Nanobody substitutions against an expansin-like CBD domain

The target is an expansin-like CBD domain-containing protein from Mesangiospermae, possibly a single domain of it: VNHVRVPCKYPGVNIAFRVDQGANPFYFKTLIEFEDDDGDLKAVALKEAGSGAWTPMAQDWGALWRLNNGRRLRAPFSLRLTSDSGRKLVVNNVIPANWKAGATYRSLVNYP

The starting nanobody, numbered sequentially along its chain, is: EVQLVESGGGLVQAGGSLRLSCVASGIPISILQLAWYRQPPGNERDWVATIVGDVTDYADSVKGRFTVSRDNAKNTLYLQMNSLEPEDTATYYCWDMDREIWGQGTLVTVSS

A model of the two together, with the target as the first chain:
Amino acid sequence: VNHVRVPCKYPGVNIAFRVDQGANPFYFKTLIEFEDDDGDLKAVALKEAGSGAWTPMAQDWGALWRLNNGRRLRAPFSLRLTSDSGRKLVVNNVIPANWKAGATYRSLVNYP
Amino acid sequence: EVQLVESGGGLVQAGGSLRLSCVASGIPISILQLAWYRQPPGNERDWVATIVGDVTDYADSVKGRFTVSRDNAKNTLYLQMNSLEPEDTATYYCWDMDREIWGQGTLVTVSS
Repeated sequence: VNHVRVPCKYPGVNIAFRVDQGANPFYFKTLIEFEDDDGDLKAVALKEAGSGAWTPMAQDWGALWRLNNGRRLRAPFSLRLTSDSGRKLVVNNVIPANWKAGATYRSLVNYP
Repeated sequence: EVQLVESGGGLVQAGGSLRLSCVASGIPISILQLAWYRQPPGNERDWVATIVGDVTDYADSVKGRFTVSRDNAKNTLYLQMNSLEPEDTATYYCWDMDREIWGQGTLVTVSS
């Protein structure tokens, strides 16, 4: 796998957000899977509905990312994904207000 | 070291009530962030209810029927289950969200 990206623009990436079966409104955990891409992430942050702030998520295991900060998390959630190369993807409102543990939410996003 | 021990499970007829207990040791329950989960036979664990401080929240399937509470003097978390249905049959677990510590579980069987 080539670690140096060529100058041409990358096509859109399909991302699946598989909400962990153990998630609840105070404990959000999701598997983040890139379809057909090496999706290694060095950081993930979550933005709650009505907030201007991005809160860092903890990496539990592999592609599992978690946020539990002692407060009810207000959906919908936007996620900001930072790749190993430092490039950021923002996926707005991908986790809807009525989200359920065990559900999968998908998005097609372009690198900026 | 924090330990959680559930009790109060058993066989109950549909429409009946049951109160589960989760006794904490090693730390005052008042400062724990706690949840109830259940694992139906052959299925994954599902979130039931959470209590953090004075704030509670419930899965849609149990709202209005289940109530979570604490008794700080007994260091015990309770789950009061009313209007039980066969679909409530499961092993019920209490869970410390910060330390990710599970109790051993208590089996609830609801007969039709």

Every structure and every effect on binding described here comes from computation, not from experiment.

1. Q: In the binder's CDR3, Trp95 rests against the target's Tyr27, and Met97 against both Phe26 and Tyr27. What happens on changing Trp95 to Leu and Met97 to Trp? A: The mutant is far less likely to bind than the starting design, by the model, and has no reliable docked position. Shrinking one side chain while enlarging the other may spoil the fit around the two target rings, though either substitution could be responsible.

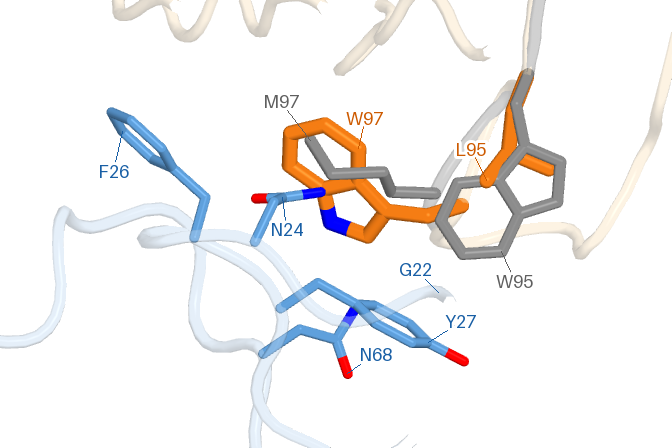
Trp95 to Leu and Met97 to Trp, laid onto the earlier pose near target Phe26 and Tyr27, with old side chains gray, new ones orange and target residues blue. Here and below, any dashes link polar atoms that lie close in one sampled model; the discussion ignores those that don't recur across predictions.

2. Q: The starting design remains the best design so far. Its CDR2 residue Val52 touches target Phe26, while Thr56 makes no lasting contact. What do Val52 to Leu and Thr56 to Glu do? A: They are expected to hurt badly, and the model cannot place the binder with confidence. The longer leucine might crowd Phe26, but its effect cannot be separated from that of the new charge.

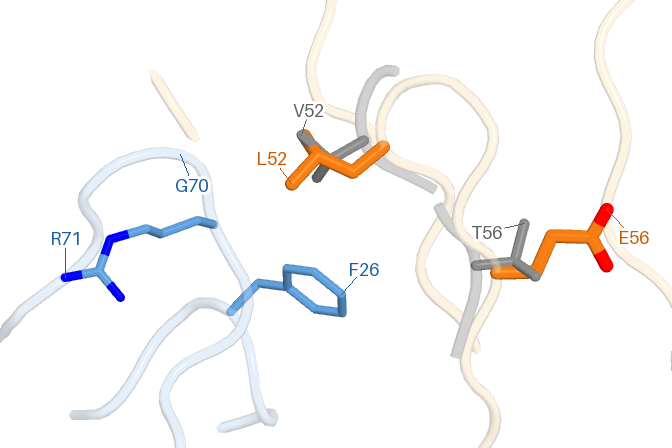
Val52 to Leu and Thr56 to Glu, with target Phe26, Gly70 and Arg71.

3. Q: Binder Asp57, in CDR2, lies against target Phe26 and Arg72 and forms a salt bridge with the arginine. How does Asp57 to Thr fare together with Met97 to Gln, at the CDR3 contact with Phe26 and Tyr27? A: By the model, this mutant is much less likely to bind. No dependable complex emerges. Threonine lacks the charge for a salt bridge, and glutamine brings a polar amide to an aromatic surface, so both are plausible causes.

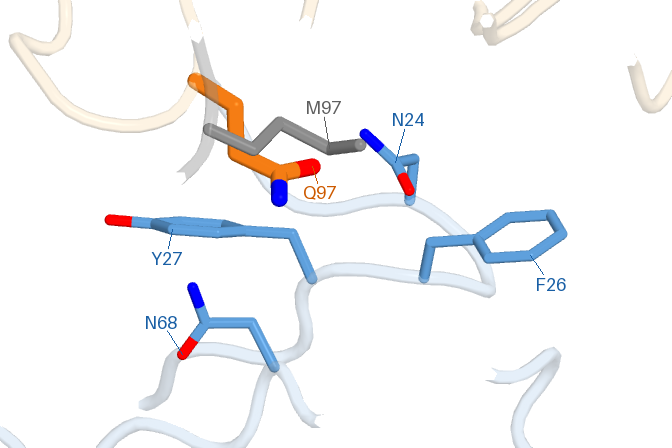
Met97 to Gln, with target Asn24, Phe26, Tyr27 and Asn68.

4. Q: Binder Val52 meets target Phe26, and Trp95 meets target Tyr27. What follows from Val52 to Ala with Trp95 to Lys? A: The pair is expected to hurt greatly, leaving the binder's placement uncertain. Alanine offers less nonpolar surface than valine, and a flexible, charged lysine is a poor stand-in for a broad indole ring. Both target rings probably lose some cover.

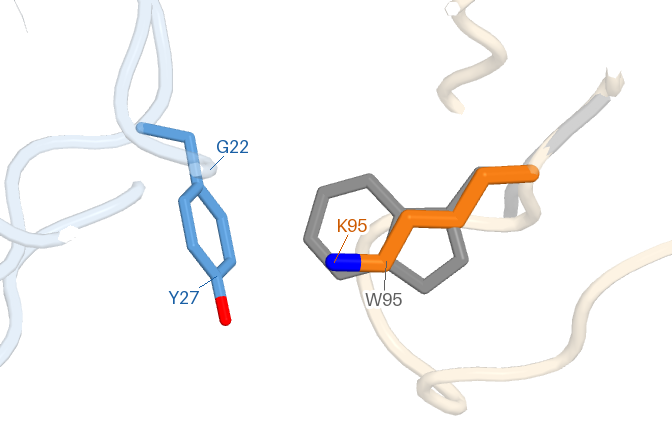
Trp95 to Lys, with target Gly22 and Tyr27.

5. Q: What if the only substitution is Asp57 to Tyr, at the binder residue that touches target Phe26 and pairs with Arg72? A: Binding becomes far less likely, by the model, and no trustworthy pose is found. Here the loss belongs to position 57 alone. Tyrosine can in principle stack with phenylalanine or arginine, but that apparently does not make up for the missing charge, the added bulk, or both.

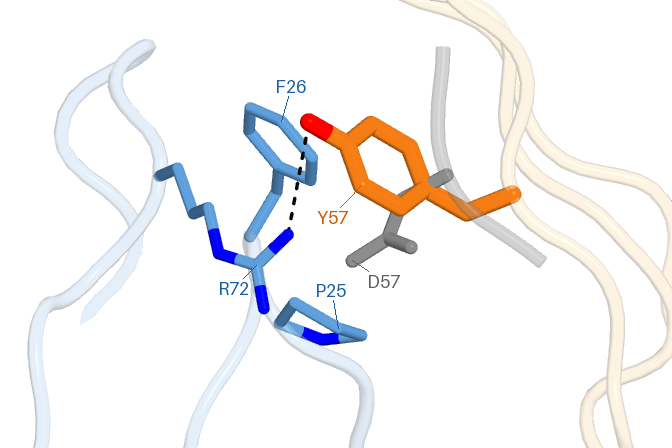
Asp57 to Tyr, with target Pro25, Phe26 and Arg72.

6. Q: Binder Ala35, in CDR1, only grazes target Asn24, while Asp57 holds the salt bridge to Arg72. What is the effect of Ala35 to Val with Asp57 to Ser? A: These substitutions are expected to hurt severely, and the docking is unreliable. Serine is small, so bulk at 57 is not the problem here. Loss of the charge is a likelier explanation, although the larger valine at 35 may contribute.

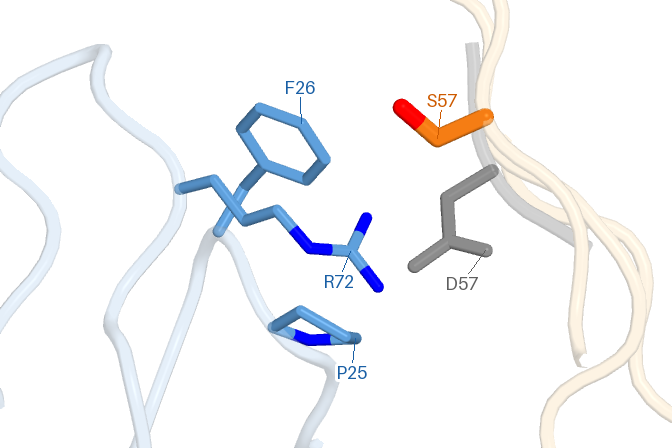
Asp57 to Ser, with target Pro25, Phe26 and Arg72.

7. Q: Thr50, Val52 and Asp57 of the binder's CDR2 all touch target Phe26. How does a mutant with Thr50 to Met, Val52 to Pro and Asp57 to Gly compare? A: It is much less likely to bind, by the model, which finds no convincing arrangement. The Arg72 salt bridge can no longer form, and proline and glycine may reshape the CDR2 backbone. No one substitution can be singled out.

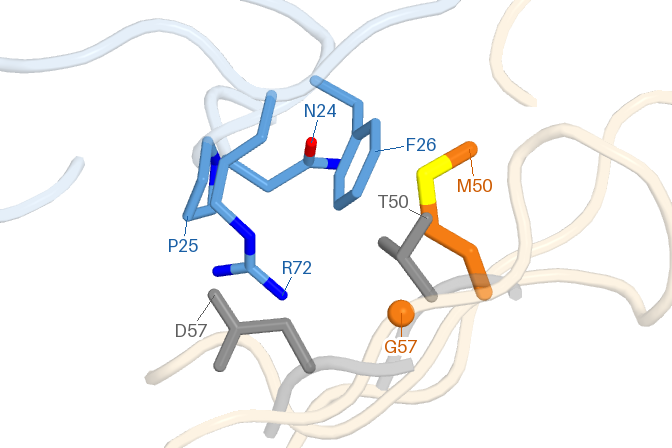
Thr50 to Met and Asp57 to Gly, with target Asn24, Pro25, Phe26 and Arg72.

8. Q: Binder Met97 spans target Phe26 and Tyr27. What does Met97 to Ala do by itself? A: It is expected to hurt a great deal, and the complex is no longer confidently modelled. Methionine's long, flexible, nonpolar side chain can mould itself to two neighboring rings, which a lone methyl group probably cannot reach. This isolates Met97 as an important residue.

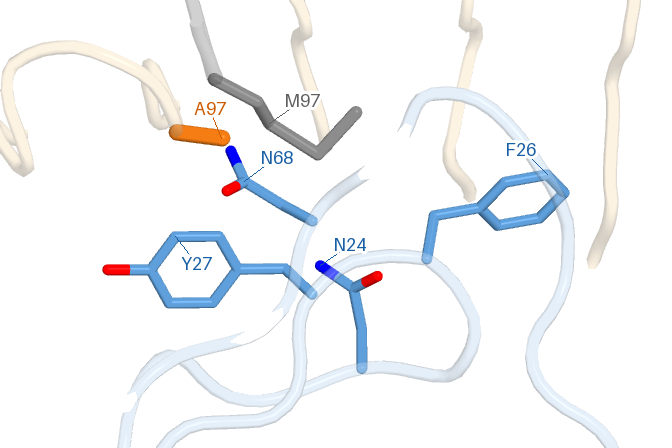
Met97 to Ala, with target Asn24, Phe26, Tyr27 and Asn68.

9. Q: Binder Glu100, in CDR3, hydrogen bonds to target Tyr27 and sits near the target's like-charged Asp60. Ala35 brushes target Asn24, and Asp57 pairs with Arg72. What comes of Ala35 to Gly, Asp57 to Tyr and Glu100 to Leu? A: The model makes this mutant far less likely to bind and gives it no settled pose. Tyr57 alone already causes such a loss, so little is learned about the other two substitutions, except that they do not rescue it.

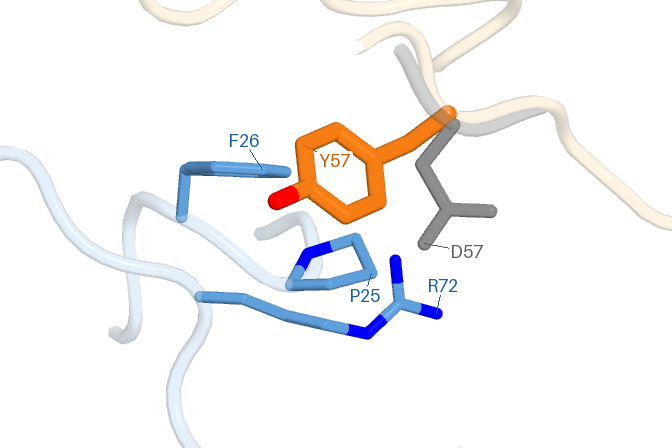
Asp57 to Tyr, laid onto the earlier pose, with target Pro25, Phe26 and Arg72.

10. Q: Binder Gln33, in CDR1, lightly touches target Gly70, and Glu100 bonds to Tyr27 close to the target's Asp60. What about Gln33 to Ser with Glu100 to Gln? A: The mutant is more likely to bind, by the model, and becomes the best design so far, with both substitutions carried forward. Ser33 has no persistent target contact, while Gln100 keeps the hydrogen bond to Tyr27. The neutral amide plausibly relieves repulsion from Asp60, though Ser33 may share the credit.

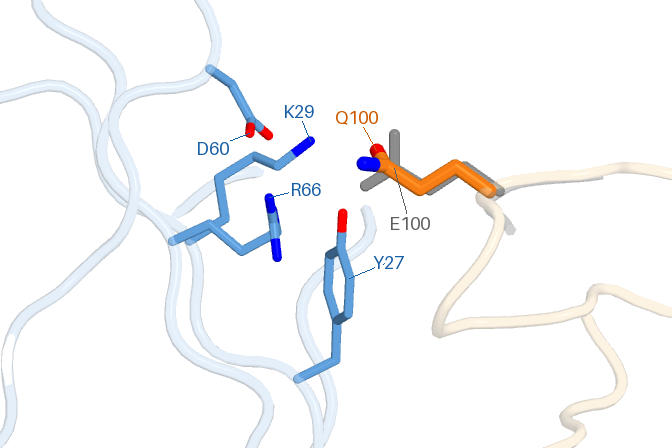
Glu100 to Gln, with target Tyr27, Lys29, Asp60 and Arg66.

11. Q: In the design carrying Ser33 and Gln100, Thr50 lies against target Phe26 and Asp57 still pairs with Arg72. What do Thr50 to Ser and Asp57 to Thr do? A: Together they are expected to hurt heavily, and the binder cannot be reliably positioned. Serine gives up a methyl group near Phe26, but the stronger suspect is position 57, where every uncharged replacement so far accompanies a large loss.

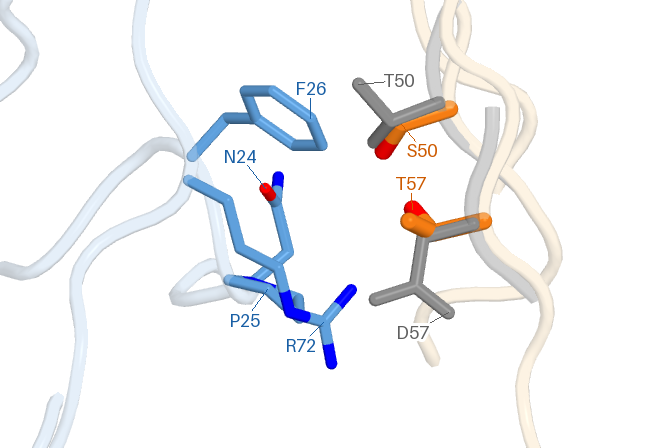
Thr50 to Ser and Asp57 to Thr, with target Asn24, Pro25, Phe26 and Arg72.

12. Q: What happens with just Thr50 to Phe, at the same binder contact with target Phe26? A: By the model, the mutant is far less likely to bind than the best design so far. It has no credible docked pose. Two phenyl rings can associate well when there is room, so the likely inference is that this site cannot accommodate so large and rigid a side chain.

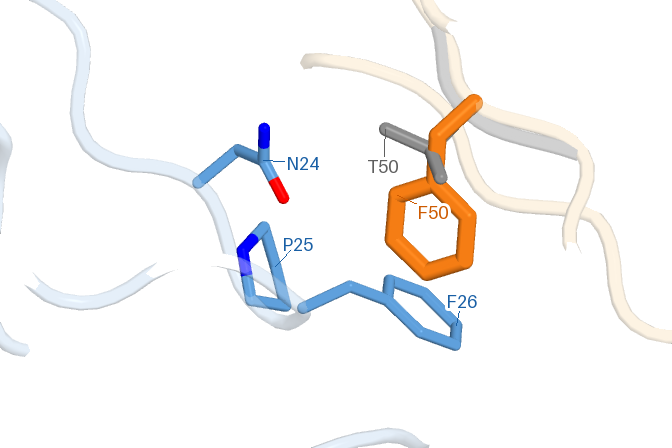
Thr50 to Phe, laid onto the earlier pose, with target Asn24, Pro25 and Phe26.

13. Q: Binder Asp57 forms its salt bridge with target Arg72, and Gln100 hydrogen bonds to Tyr27. How do Asp57 to Glu and Gln100 to Glu fare? A: They are expected to hurt, though less drastically than the earlier losses, and are not kept. Glu57 preserves the salt bridge and lies against Phe26 and Arg72. Glu100 keeps the Tyr27 bond, presses against that ring and gains a salt bridge to target Lys29, but again brings negative charge near the target's Asp60. That repulsion, or the extra length at 57, may outweigh the added contacts.

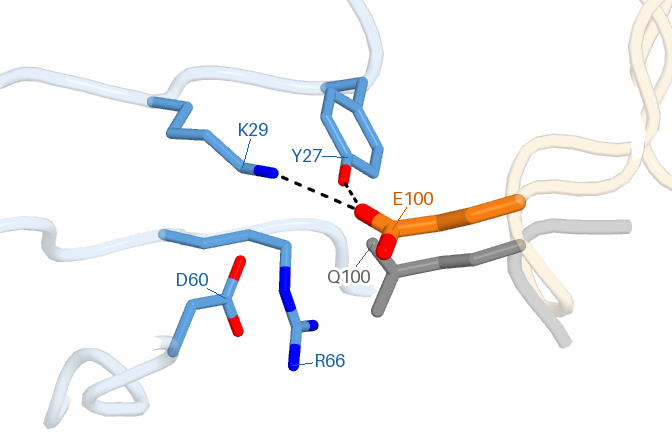
Gln100 to Glu, with target Tyr27, Lys29, Asp60 and Arg66.

14. Q: Binder Val52 now touches target Phe26 and Gly70, while Asp57 engages Arg72 and Gln100 engages Tyr27. What is the result of Val52 to Ala, Asp57 to Trp and Gln100 to Ile? A: This mutant is much less likely to bind, by the model, and its orientation is unresolved. Tryptophan cannot make the salt bridge, isoleucine cannot make the side-chain hydrogen bond, and alanine offers less surface. Any of these could contribute.

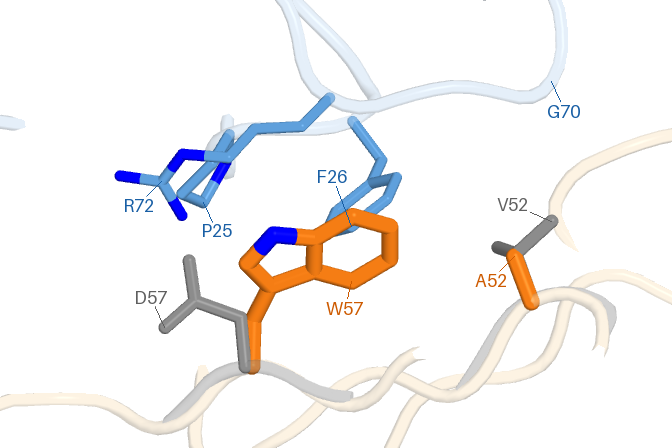
Val52 to Ala and Asp57 to Trp, laid onto the earlier pose, with target Pro25, Phe26, Gly70 and Arg72.

15. Q: Binder Val55, in CDR2, contacts target Phe26, Asp57 pairs with Arg72, and Trp95 contacts Tyr27. What do Val55 to Pro, Asp57 to Asn and Trp95 to Asp bring? A: The combination is expected to hurt sharply, with no firm prediction of the complex. Asparagine keeps aspartate's shape without its charge, but this is no clean test of charge, because proline may distort CDR2 and Asp95 replaces a large ring with a small acid.

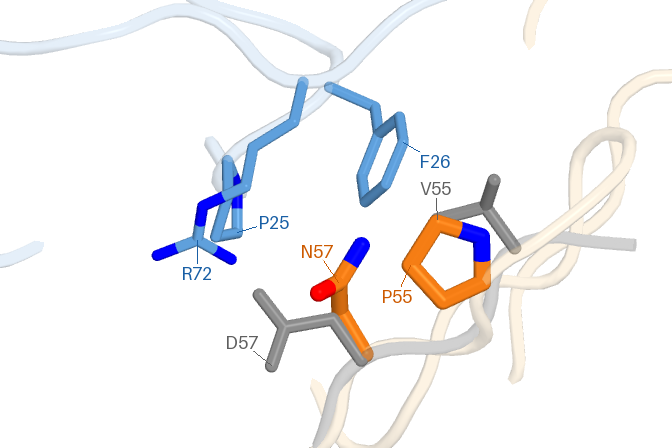
Val55 to Pro and Asp57 to Asn, with target Pro25, Phe26 and Arg72.

16. Q: Binder Thr50 sits against target Phe26. What is the effect of Thr50 to Ile alone? A: It is expected to help, and Ile50 joins Ser33 and Gln100 in the best design so far. Isoleucine touches target Asn24 as well as Phe26, although a hydrogen bond from framework Asp46 to target Gln21 disappears. Branched like threonine but wholly nonpolar, it probably suits the ring better without phenylalanine's bulk.

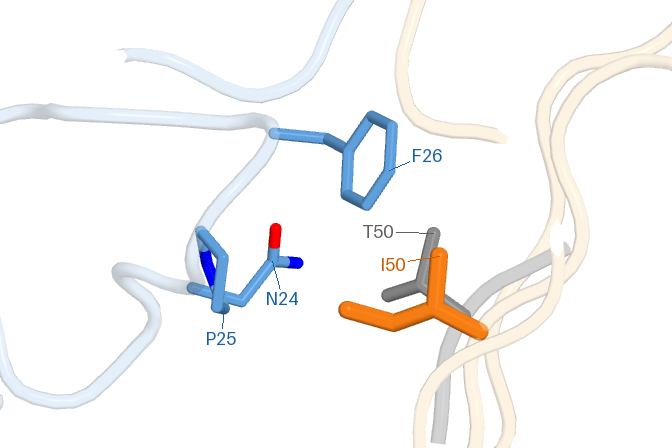
Thr50 to Ile, with target Asn24, Pro25 and Phe26.

17. Q: Binder Ser33 has no stable target contact, Ile50 touches target Asn24 and Phe26, and Val55 touches Phe26. What follows from Ser33 to Asn, Ile50 to Ala and Val55 to Asp? A: The mutant is more likely to bind, by the model, and all three substitutions are kept. Asn33 just reaches target Gly70, Ala50 touches only Phe26, and Asp55 stays against Phe26 while adding a second salt bridge to Arg72. Elsewhere, binder Asp46 regains its bond to Gln21, the Thr56 backbone hydrogen bonds to Arg72, Asp57 meets Pro25, and Gln100 loses a hydrogen bond to target Lys29. Fuller engagement of Arg72 is a plausible reason for the gain, but no substitution is isolated.

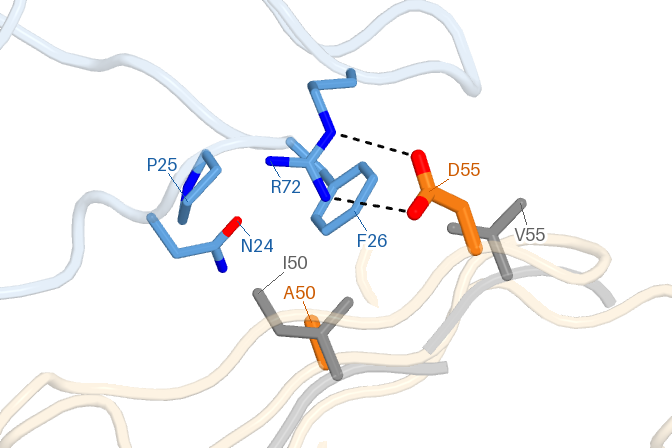
Ile50 to Ala and Val55 to Asp, with target Asn24, Pro25, Phe26 and Arg72.

The overall best is mutant 17, which differs from the start by Gln33 to Asn, Thr50 to Ala, Val55 to Asp and Glu100 to Gln. By the model, it is far more likely to bind than the starting design, and its interface is confidently predicted. Its sequence is: EVQLVESGGGLVQAGGSLRLSCVASGIPISILNLAWYRQPPGNERDWVAAIVGDDTDYADSVKGRFTVSRDNAKNTLYLQMNSLEPEDTATYYCWDMDRQIWGQGTLVTVSS

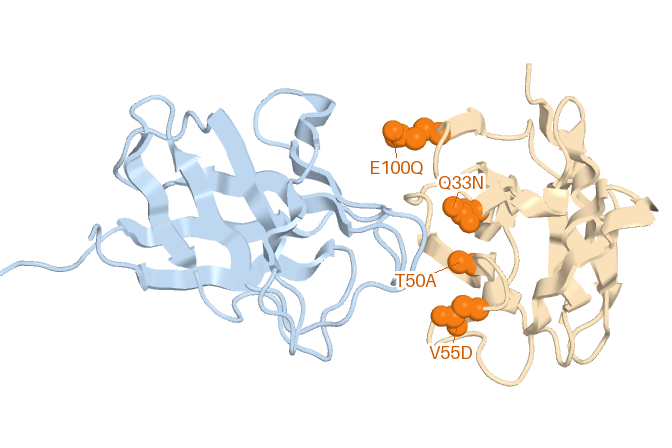
The whole final complex, with the target pale blue, the binder pale orange and the side chains that differ from the start as orange spheres.

What does this target want from a binder? The predictions favor close-fitting, mostly nonpolar cover for its loop residues Phe26 and Tyr27, supplied by binder Val52, Trp95 and Met97. The evidence is firmest for Met97, since the other two change only alongside other substitutions. At binder position 50, they favor a small or medium nonpolar side chain, alanine or isoleucine.

Facing target Arg72, the predictions favor acids: Asp57 above all, joined by Asp55 in the best design. At binder position 100, they lean toward neutral glutamine, which bonds to Tyr27 without placing a charge beside the target's Asp60.

The remaining contacts are untested by substitution. In the binder's framework, Tyr37 hydrogen bonds to target Gly22 and Asn24, Trp47 lies against Asn24 and Pro25, Glu44 and Asp46 meet Gln21, and the binder's own Asp60 pairs with target Lys100. In CDR3, Asp98 bonds to target Asn68.

The predictions argue against removing the charge at binder position 57, trimming Met97 to alanine or putting phenylalanine at 50 and, more tentatively, against an acid at 100.